# An antibody Fv against streptococcal RepA

The target is the replication-associated protein RepA from Streptococcus, possibly a single domain of it. The site is largely helical, with adjoining loops and a little strand.

Target sequence: MDYCDDYYYYLPKALLFEEEYRDLSPYAIIFYILLLSKKEEAVEMGWVDDDGEIYLAYTREELAGMFGFSTSRITNLKYRLQIADLITVYKHNPLLHQPDRIYVKEL

Starting Fv: VH: QVQLQESGPGLVKPSQTLSLTCSFSGFSLSAPGTIFGWIRQPSGKGLEWLAHIYWRDSTRYNPSLKSRLTISKDTSKNQVSLKITSVTAADTAVYFCAHLDEDSGFYAYWGQGTLVTVSS VL: DIQMTQSTSSLSASVGDRVTITCRASQSINNALNWYQQKPGKAVKLLIYYADELQSGVPSRFSGSGSGTDYTLTISSLQQEDFATYFCQQDRRYPLTFGQGTKLEIK

A model of the two together, with the target as the first chain:
Amino acid sequence: MDYCDDYYYYLPKALLFEEEYRDLSPYAIIFYILLLSKKEEAVEMGWVDDDGEIYLAYTREELAGMFGFSTSRITNLKYRLQIADLITVYKHNPLLHQPDRIYVKEL
Amino acid sequence: QVQLQESGPGLVKPSQTLSLTCSFSGFSLSAPGTIFGWIRQPSGKGLEWLAHIYWRDSTRYNPSLKSRLTISKDTSKNQVSLKITSVTAADTAVYFCAHLDEDSGFYAYWGQGTLVTVSS
Amino acid sequence: DIQMTQSTSSLSASVGDRVTITCRASQSINNALNWYQQKPGKAVKLLIYYADELQSGVPSRFSGSGSGTDYTLTISSLQQEDFATYFCQQDRRYPLTFGQGTKLEIK
């Protein structure tokens, strides 16, 4: 499913109208849409796990620079989206020096 | 500076309704993404989450107290309130209000608490 | 519901000691784990959120670690003002739940 094109990001209507999402802040909604838009790039980067699920492996600093947020805001938004069951974040393995894996649920 | 202050009746008789108010300063009750909560602590015991209210008035309640709880907010008075119906001695506790905004982490701001005793 | 267990209810230590407090969740909480400090007569203070993020204004001797179901709070060199009760709390799923607390006392 396409979540953006060259000119637009697509906003799933569920984020605005479903009771479970109505209290997400505008920043949380925008952050989720931006994460969804990165799934195409994630496939090109080879970020597909052994079960075939796409994940994002950007660092917090990369997400902050990419989206124009502070690193602390990125952390809070990841938490907010995880509570809403829109993403799941797995902490990196420090022995492997890998960034966290972010799995983004499609609506 | 963000400050929270609980206000309550001190003493409530069994079967009555307990009403609590939290007054806020240093932020807006309508700021997007904010969550207000009530937590309680019976004497010498752990903390128990009671309720959340979101900036657009969505609510979440601890199911162990089910329909006894009502959380609400009044933006004109800069207050959040909690009601607990049909109280018993088990509702005797220190009651805390708490606040989370997007820039501060989770439950970054707590009031000092107010003791409510349920006794005949 | 997710039960949070702090196996140690009371811990005695001296100023300068390294102290570790543990917290176990009944199911994986994906780092949705916060640590609080409570002193008599004072407001509860957030120390750590999202398992290992230090709250602004909290001394760097406090740190958090863990993943999945097992989490720890570490105080690297105990100070006089650190004698308090410490609670963990999960915010992965409603209802939000706290550990029973670990009271840190002067030896």

Numbering is sequential along each chain, not by an antibody scheme. Binder residues carry VH or VL; all others belong to the target.

Initially, the first two VH loops meet target R22 to P26, while CDR-H3 reaches the helix bearing R73, N76 and Y79. VL covers T75, Y79, R60 and K91. All structures and binding changes come from a computational model that evaluates predicted interfaces, and none is measured. Each variant is built on the best design so far, the incumbent, and compared with it.

## The VH loops and the VL edge near R60

The first variant combines VH W55->V, VL N30->S and VL D91->V. The tryptophan hydrogen-bonds to the D23 backbone and rests on S25 and P26, the asparagine grazes Q82 and T88 to Y90, and the aspartate hydrogen-bonds to Y79. The variant scores far below the start. No reliable complex is predicted. Losing polar anchors on both chains is a plausible cause, but the mutations cannot be separated.

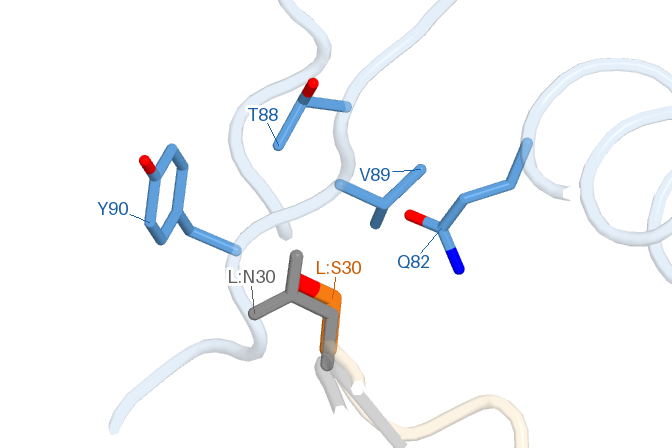
VL N30->S near Q82, T88, V89 and Y90, with the old side chain gray, the new one orange and target residues blue. Each close-up shows one of several predicted models, with close polar atoms joined by dashes; the description keeps to bonds found in a majority of the models.

VH G33->Y replaces a glycine whose backbone hydrogen-bonds to R80. It is computed to be strongly unfavorable. The Fv cannot be placed with confidence, perhaps because this loop needs glycine's small size or backbone freedom.

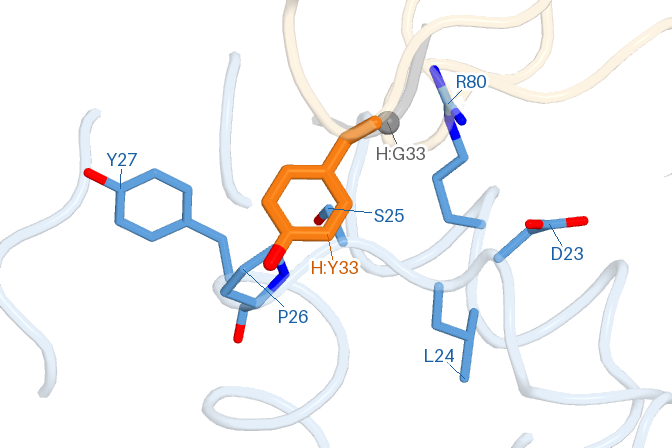
VH G33->Y laid onto the earlier pose, near D23 to Y27 and R80.

VL E53->A removes a glutamate that forms a salt bridge with R60 and lies against T75. This variant scores above the start and becomes the incumbent. Alanine only brushes R60, but VL Y49 gains contact with S72, VL Y50 hydrogen-bonds to target D100, and VL R92 to Q82. These neighboring gains may outweigh the lost ion pair.

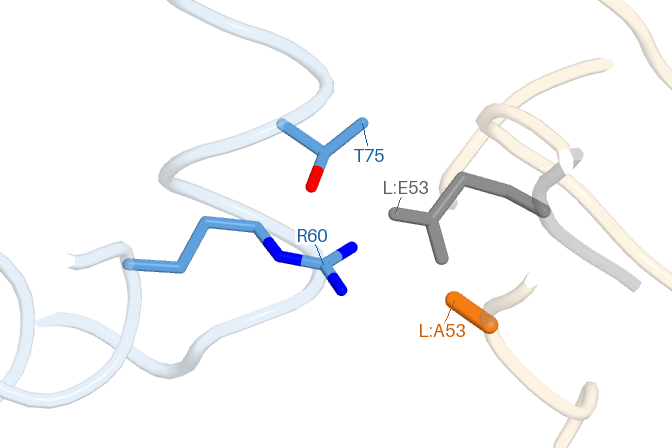
VL E53->A beside R60 and T75.

VH G33->D puts an acid in place of the glycine bonded to R80. The result scores far below the incumbent. The aspartate pairs with R73, but the Fv shifts, and VH R56 and VH S58 lose hydrogen bonds to R22 and D23. With both a ring and a small acid disfavored, the position probably has little tolerance for a side chain.

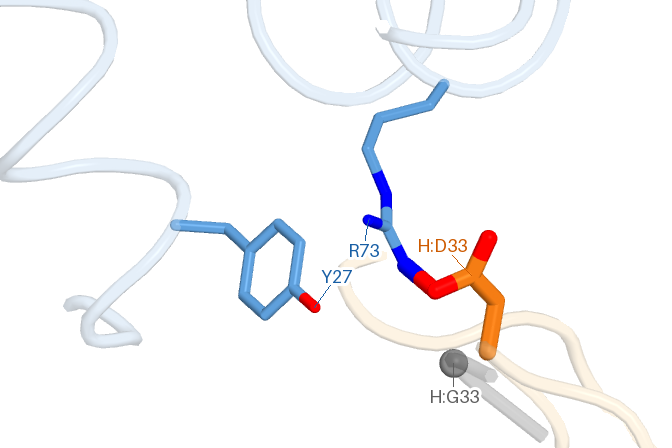
VH G33->D near Y27 and R73, with the old binder laid onto the new pose.

## Around S72, R73 and T75

VL Y49->S shortens a framework tyrosine that sits against S72 and T75. The mutation is computed to be highly unfavorable. Serine makes no lasting target contact, the pose moves, and VH G33 and VH I35 let go of R80. The ring may help set the angle of the whole Fv.

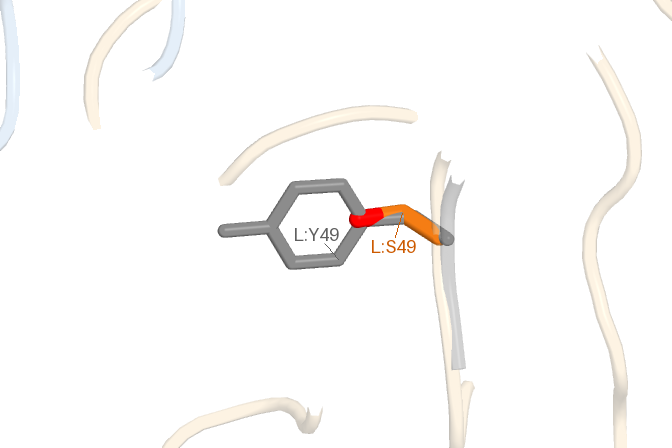
VL Y49->S, with the old binder laid onto the new pose and no target residue close enough to draw.

VL Y49->T exchanges the same ring on S72 and T75 for a branched side chain. It too scores far below the incumbent. Threonine hardly reaches T75, and VH D103 loses its backbone bond to S72. A hydroxyl apparently cannot substitute for tyrosine's length and flat surface.

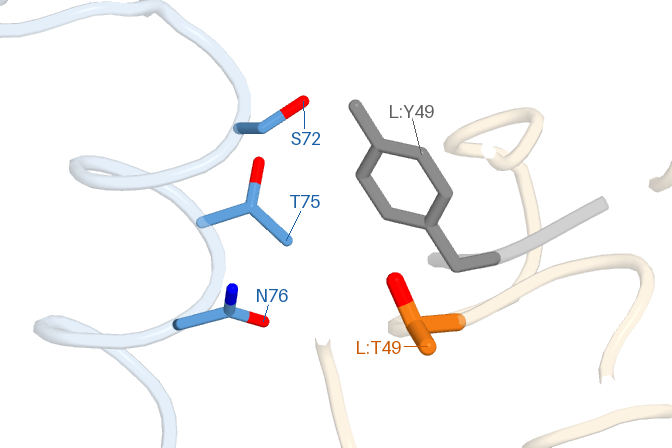
VL Y49->T near S72, T75 and N76.

VH D103->I replaces an aspartate that hydrogen-bonds to S70 and S72 and pairs with R73. This is computed to be unfavorable. Isoleucine keeps only a glancing contact with R73, suggesting that this polar patch needs a partner that accepts hydrogen bonds and offsets its charge.

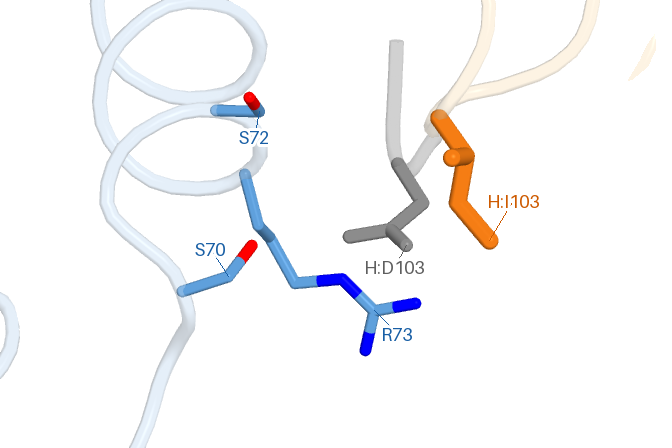
VH D103->I beside S70, S72 and R73.

VL A53->Q lengthens the alanine that skims R60. The variant scores far below the incumbent. Glutamine hydrogen-bonds to R60 and meets T75, yet VH I35 loses R80, and VH S58 and VH D101 lose bonds to R22 and N76. The local contacts do not explain the drop; the cost may lie on the VH side.

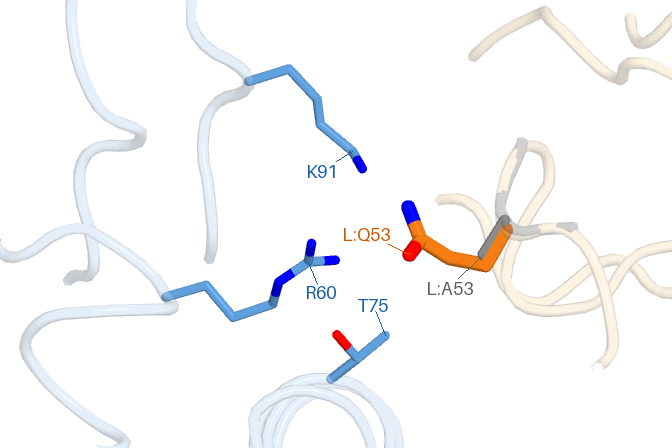
VL A53->Q near R60, T75 and K91, with the old binder laid onto the new pose.

VL Y50->I removes a tyrosine that leans on T75 and hydrogen-bonds to target D100. The change is computed to be very unfavorable. Isoleucine retains T75 but cannot make the hydrogen bond, and VL Y94 loses its bond to Y79. Hydrophobic bulk alone seems insufficient here.

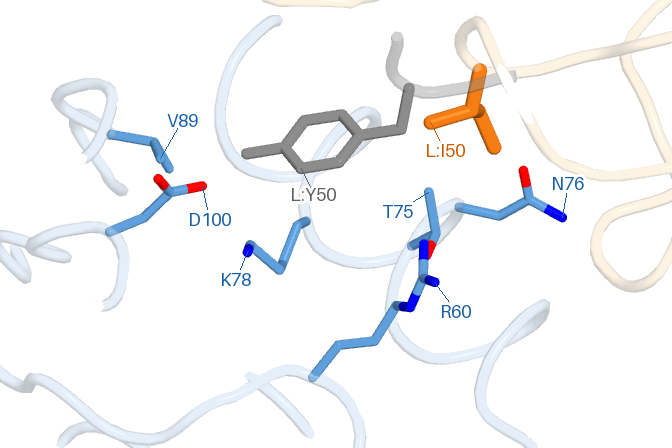
VL Y50->I among R60, T75, N76, K78, V89 and D100.

## CDR-H2, CDR-L1 and their neighbors

VH R56->Y, VH D103->W and VL N30->F introduce aromatic rings together. The arginine bonds through its backbone to R22 despite their like charges, the aspartate engages S70, S72 and R73, and the asparagine bonds to the V89 backbone. The combination scores far below the incumbent and yields no dependable pose. Losing the aspartate probably contributes, given the isoleucine result, though any of the rings could also crowd the interface.

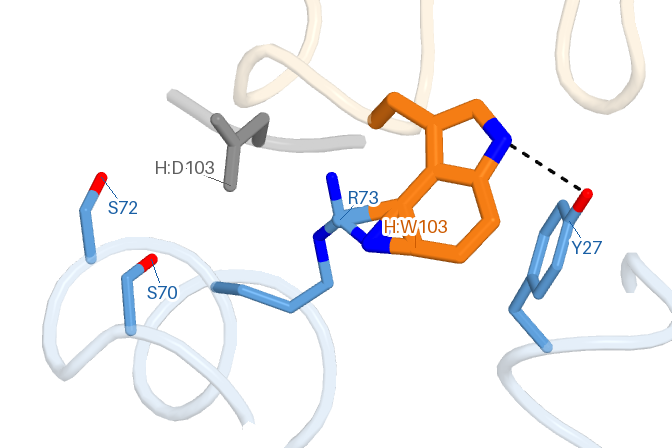
VH D103->W near Y27, S70, S72 and R73.

The next variant joins VH T59->K, VL A32->I and VL A53->E. The first two positions have no stable target contact, and the third lightly touches R60. It scores above the incumbent, and all three mutations carry forward. VL I32 nestles against Y79, Q82 and I83, VL E53 regains R60 and T75, and VH K59 stays unengaged. Nearby, VL N34 gains a hydrogen bond to Y79. The new hydrophobic packing is a likely contributor, but it is not isolated, and the result does not show that glutamate now beats alanine.

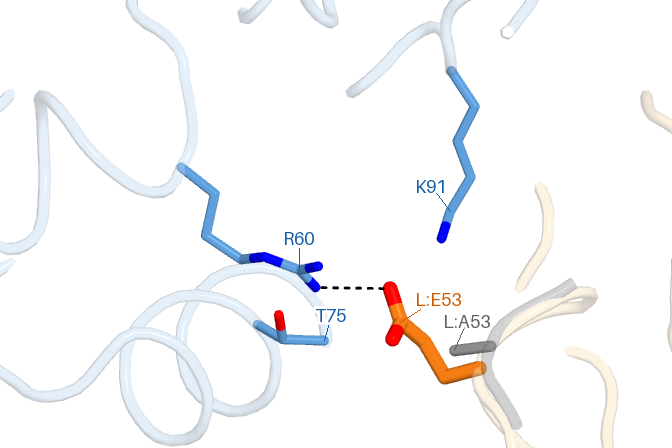
VL A53->E near R60, T75 and K91, with the old binder laid onto the new pose.

VH F36->A trims a phenylalanine with no persistent target contact. The variant scores about level with the incumbent and is not kept. Alanine is equally uninvolved, and although VH F106 loses contact with N76, that seems to matter little.

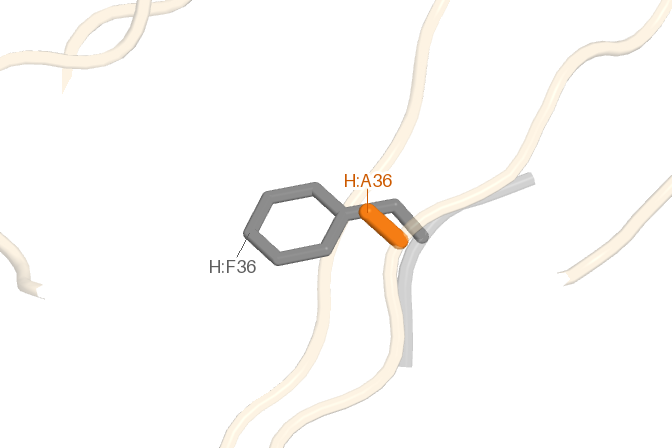
VH F36->A, with no target residue close enough to draw.

VH S58->R, VH F106->V and VL E53->D change a serine bonded to D23, a ring resting on N76 and Y79, and the glutamate at R60 and T75. Together they are computed to be unfavorable. Arginine forms salt bridges with E19 and D23, and aspartate with R60 and K91, but the aspartate leaves T75 and valine keeps only Y79. The added ion pairs may not repay the lost packing, though no single mutation can be blamed.

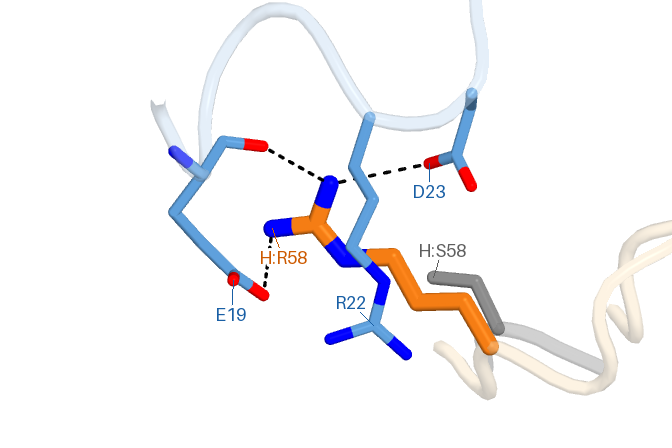
VH S58->R beside E19, R22 and D23.

## Around N76, Y79 and R80

VH G105->Y adds a ring at a glycine in faint contact with N76. The computed effect is roughly neutral, so the glycine stays. Tyrosine touches N76 just as faintly, suggesting room for bulk but little for it to grip.

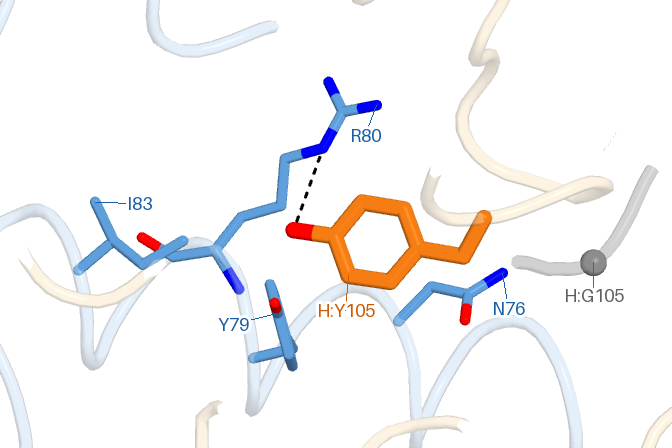
VH G105->Y near N76, Y79, R80 and I83, with the old binder laid onto the new pose.

VH L100->Y replaces a leucine that only just reaches R80. It is computed to be favorable and gives the new incumbent. Tyrosine hydrogen-bonds to N76 and lies against both N76 and R80, while VH E102 gains contacts with R73 and L77. A longer side chain with a polar tip probably suits these polar neighbors and helps seat CDR-H3 on the helix.

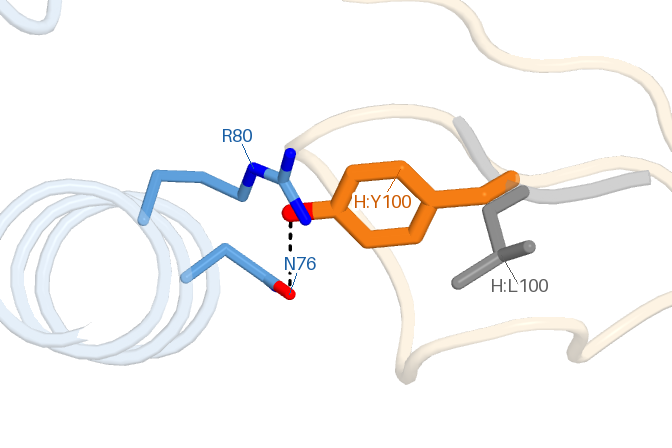
VH L100->Y beside N76 and R80.

VH E102->H alters a glutamate that hydrogen-bonds to S25, makes backbone bonds to R73 and N76, and rests against R73 and L77. The variant scores below the incumbent. Histidine merely skirts N76, R80 and I83, and VH Y100 loses its hold on N76 and R80. VH D103 picks up S25 and L77, which suggests a loop rearrangement that only partly compensates.

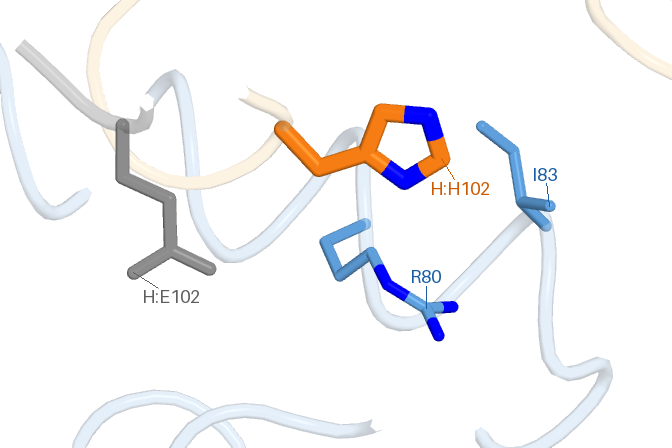
VH E102->H near R80 and I83, with the old binder laid onto the new pose.

VL N34->Y enlarges the asparagine that hydrogen-bonds to Y79. This mutation is computed to be unfavorable. Tyrosine gives up that bond for marginal contact with R80, and VH Y100 parts from N76, which VL Y50 now engages. The ring may crowd the junction between VL and CDR-H3.

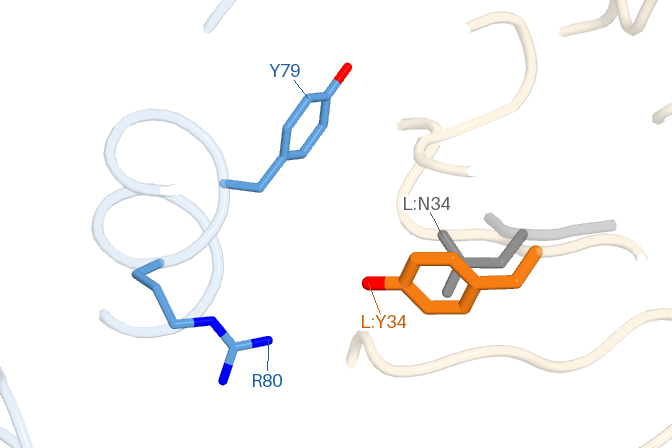
VL N34->Y beside Y79 and R80.

VH G105->Q, VL N31->E and VL Y50->E change the glycine near N76, an asparagine against K91, and a tyrosine now spanning T75, K78, Y79 and K91. The variant scores far below the incumbent. Glutamine meets N76, but VL E31 has no stable partner, VL E50 scarcely reaches T75, and VH Y100 loses N76. Removing the tyrosine's broad surface is a likely cause, consistent with the earlier isoleucine there, though this variant cannot isolate it.

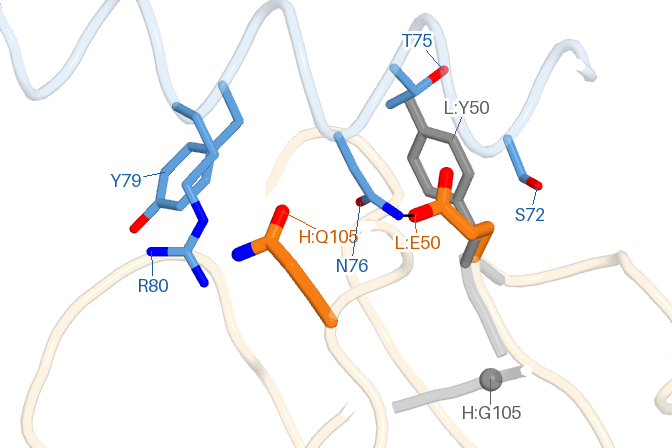
VL Y50->E and VH G105->Q near S72, T75, N76, Y79 and R80, with the old binder laid onto the new pose.

## The whole interface

The best design is the incumbent established by VH L100->Y, and it scores far above the start, with a confidently predicted interface. Its net mutations are VH T59->K, VH L100->Y and VL A32->I, with VL position 53 back at glutamate.

Final Fv: VH: QVQLQESGPGLVKPSQTLSLTCSFSGFSLSAPGTIFGWIRQPSGKGLEWLAHIYWRDSKRYNPSLKSRLTISKDTSKNQVSLKITSVTAADTAVYFCAHYDEDSGFYAYWGQGTLVTVSS VL: DIQMTQSTSSLSASVGDRVTITCRASQSINNILNWYQQKPGKAVKLLIYYADELQSGVPSRFSGSGSGTDYTLTISSLQQEDFATYFCQQDRRYPLTFGQGTKLEIK

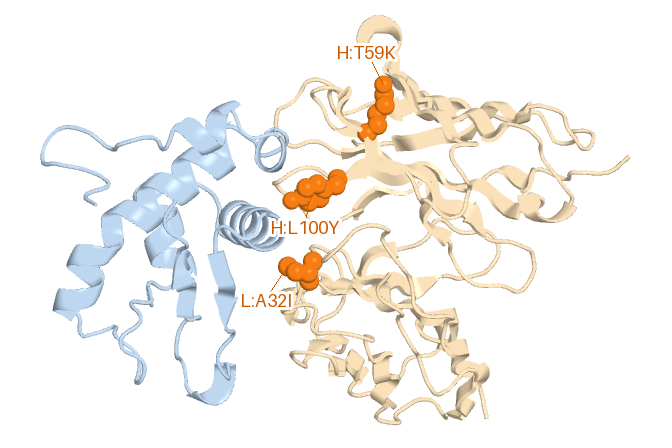
The final complex, with the target pale blue, the binder pale orange and side chains that differ from the start as orange spheres.

The predictions favor a binder that covers the helix from S72 to I83 with large side chains in specific places. Tyrosines suit VL 49 and VL 50 around T75, and VH 100 at N76 and R80. Isoleucine at VL 32 fits the surface of Y79 and I83, although its support comes from a combined variant.

Around that packing, they favor keeping the polar partners: VH E102 for S25 and the helix, VH D103 for R73, and the compact amide of VL N34 for Y79. VH 33 is best left as glycine. VH W55, VH F106 and VL D91 look worth keeping, but are only changed in combinations. VL 53 appears workable as alanine or glutamate, while glutamine is disfavored. Alanine at VH 36 and tyrosine at VH 105 make little predicted difference.

The changes to avoid are shrinking the VL tyrosines at T75, adding bulk at VH 33 or VL 34, and replacing the acids at VH 102 and VH 103. A new salt bridge or hydrogen bond is a poor guide to predicted affinity when it comes with lost packing or a shifted pose.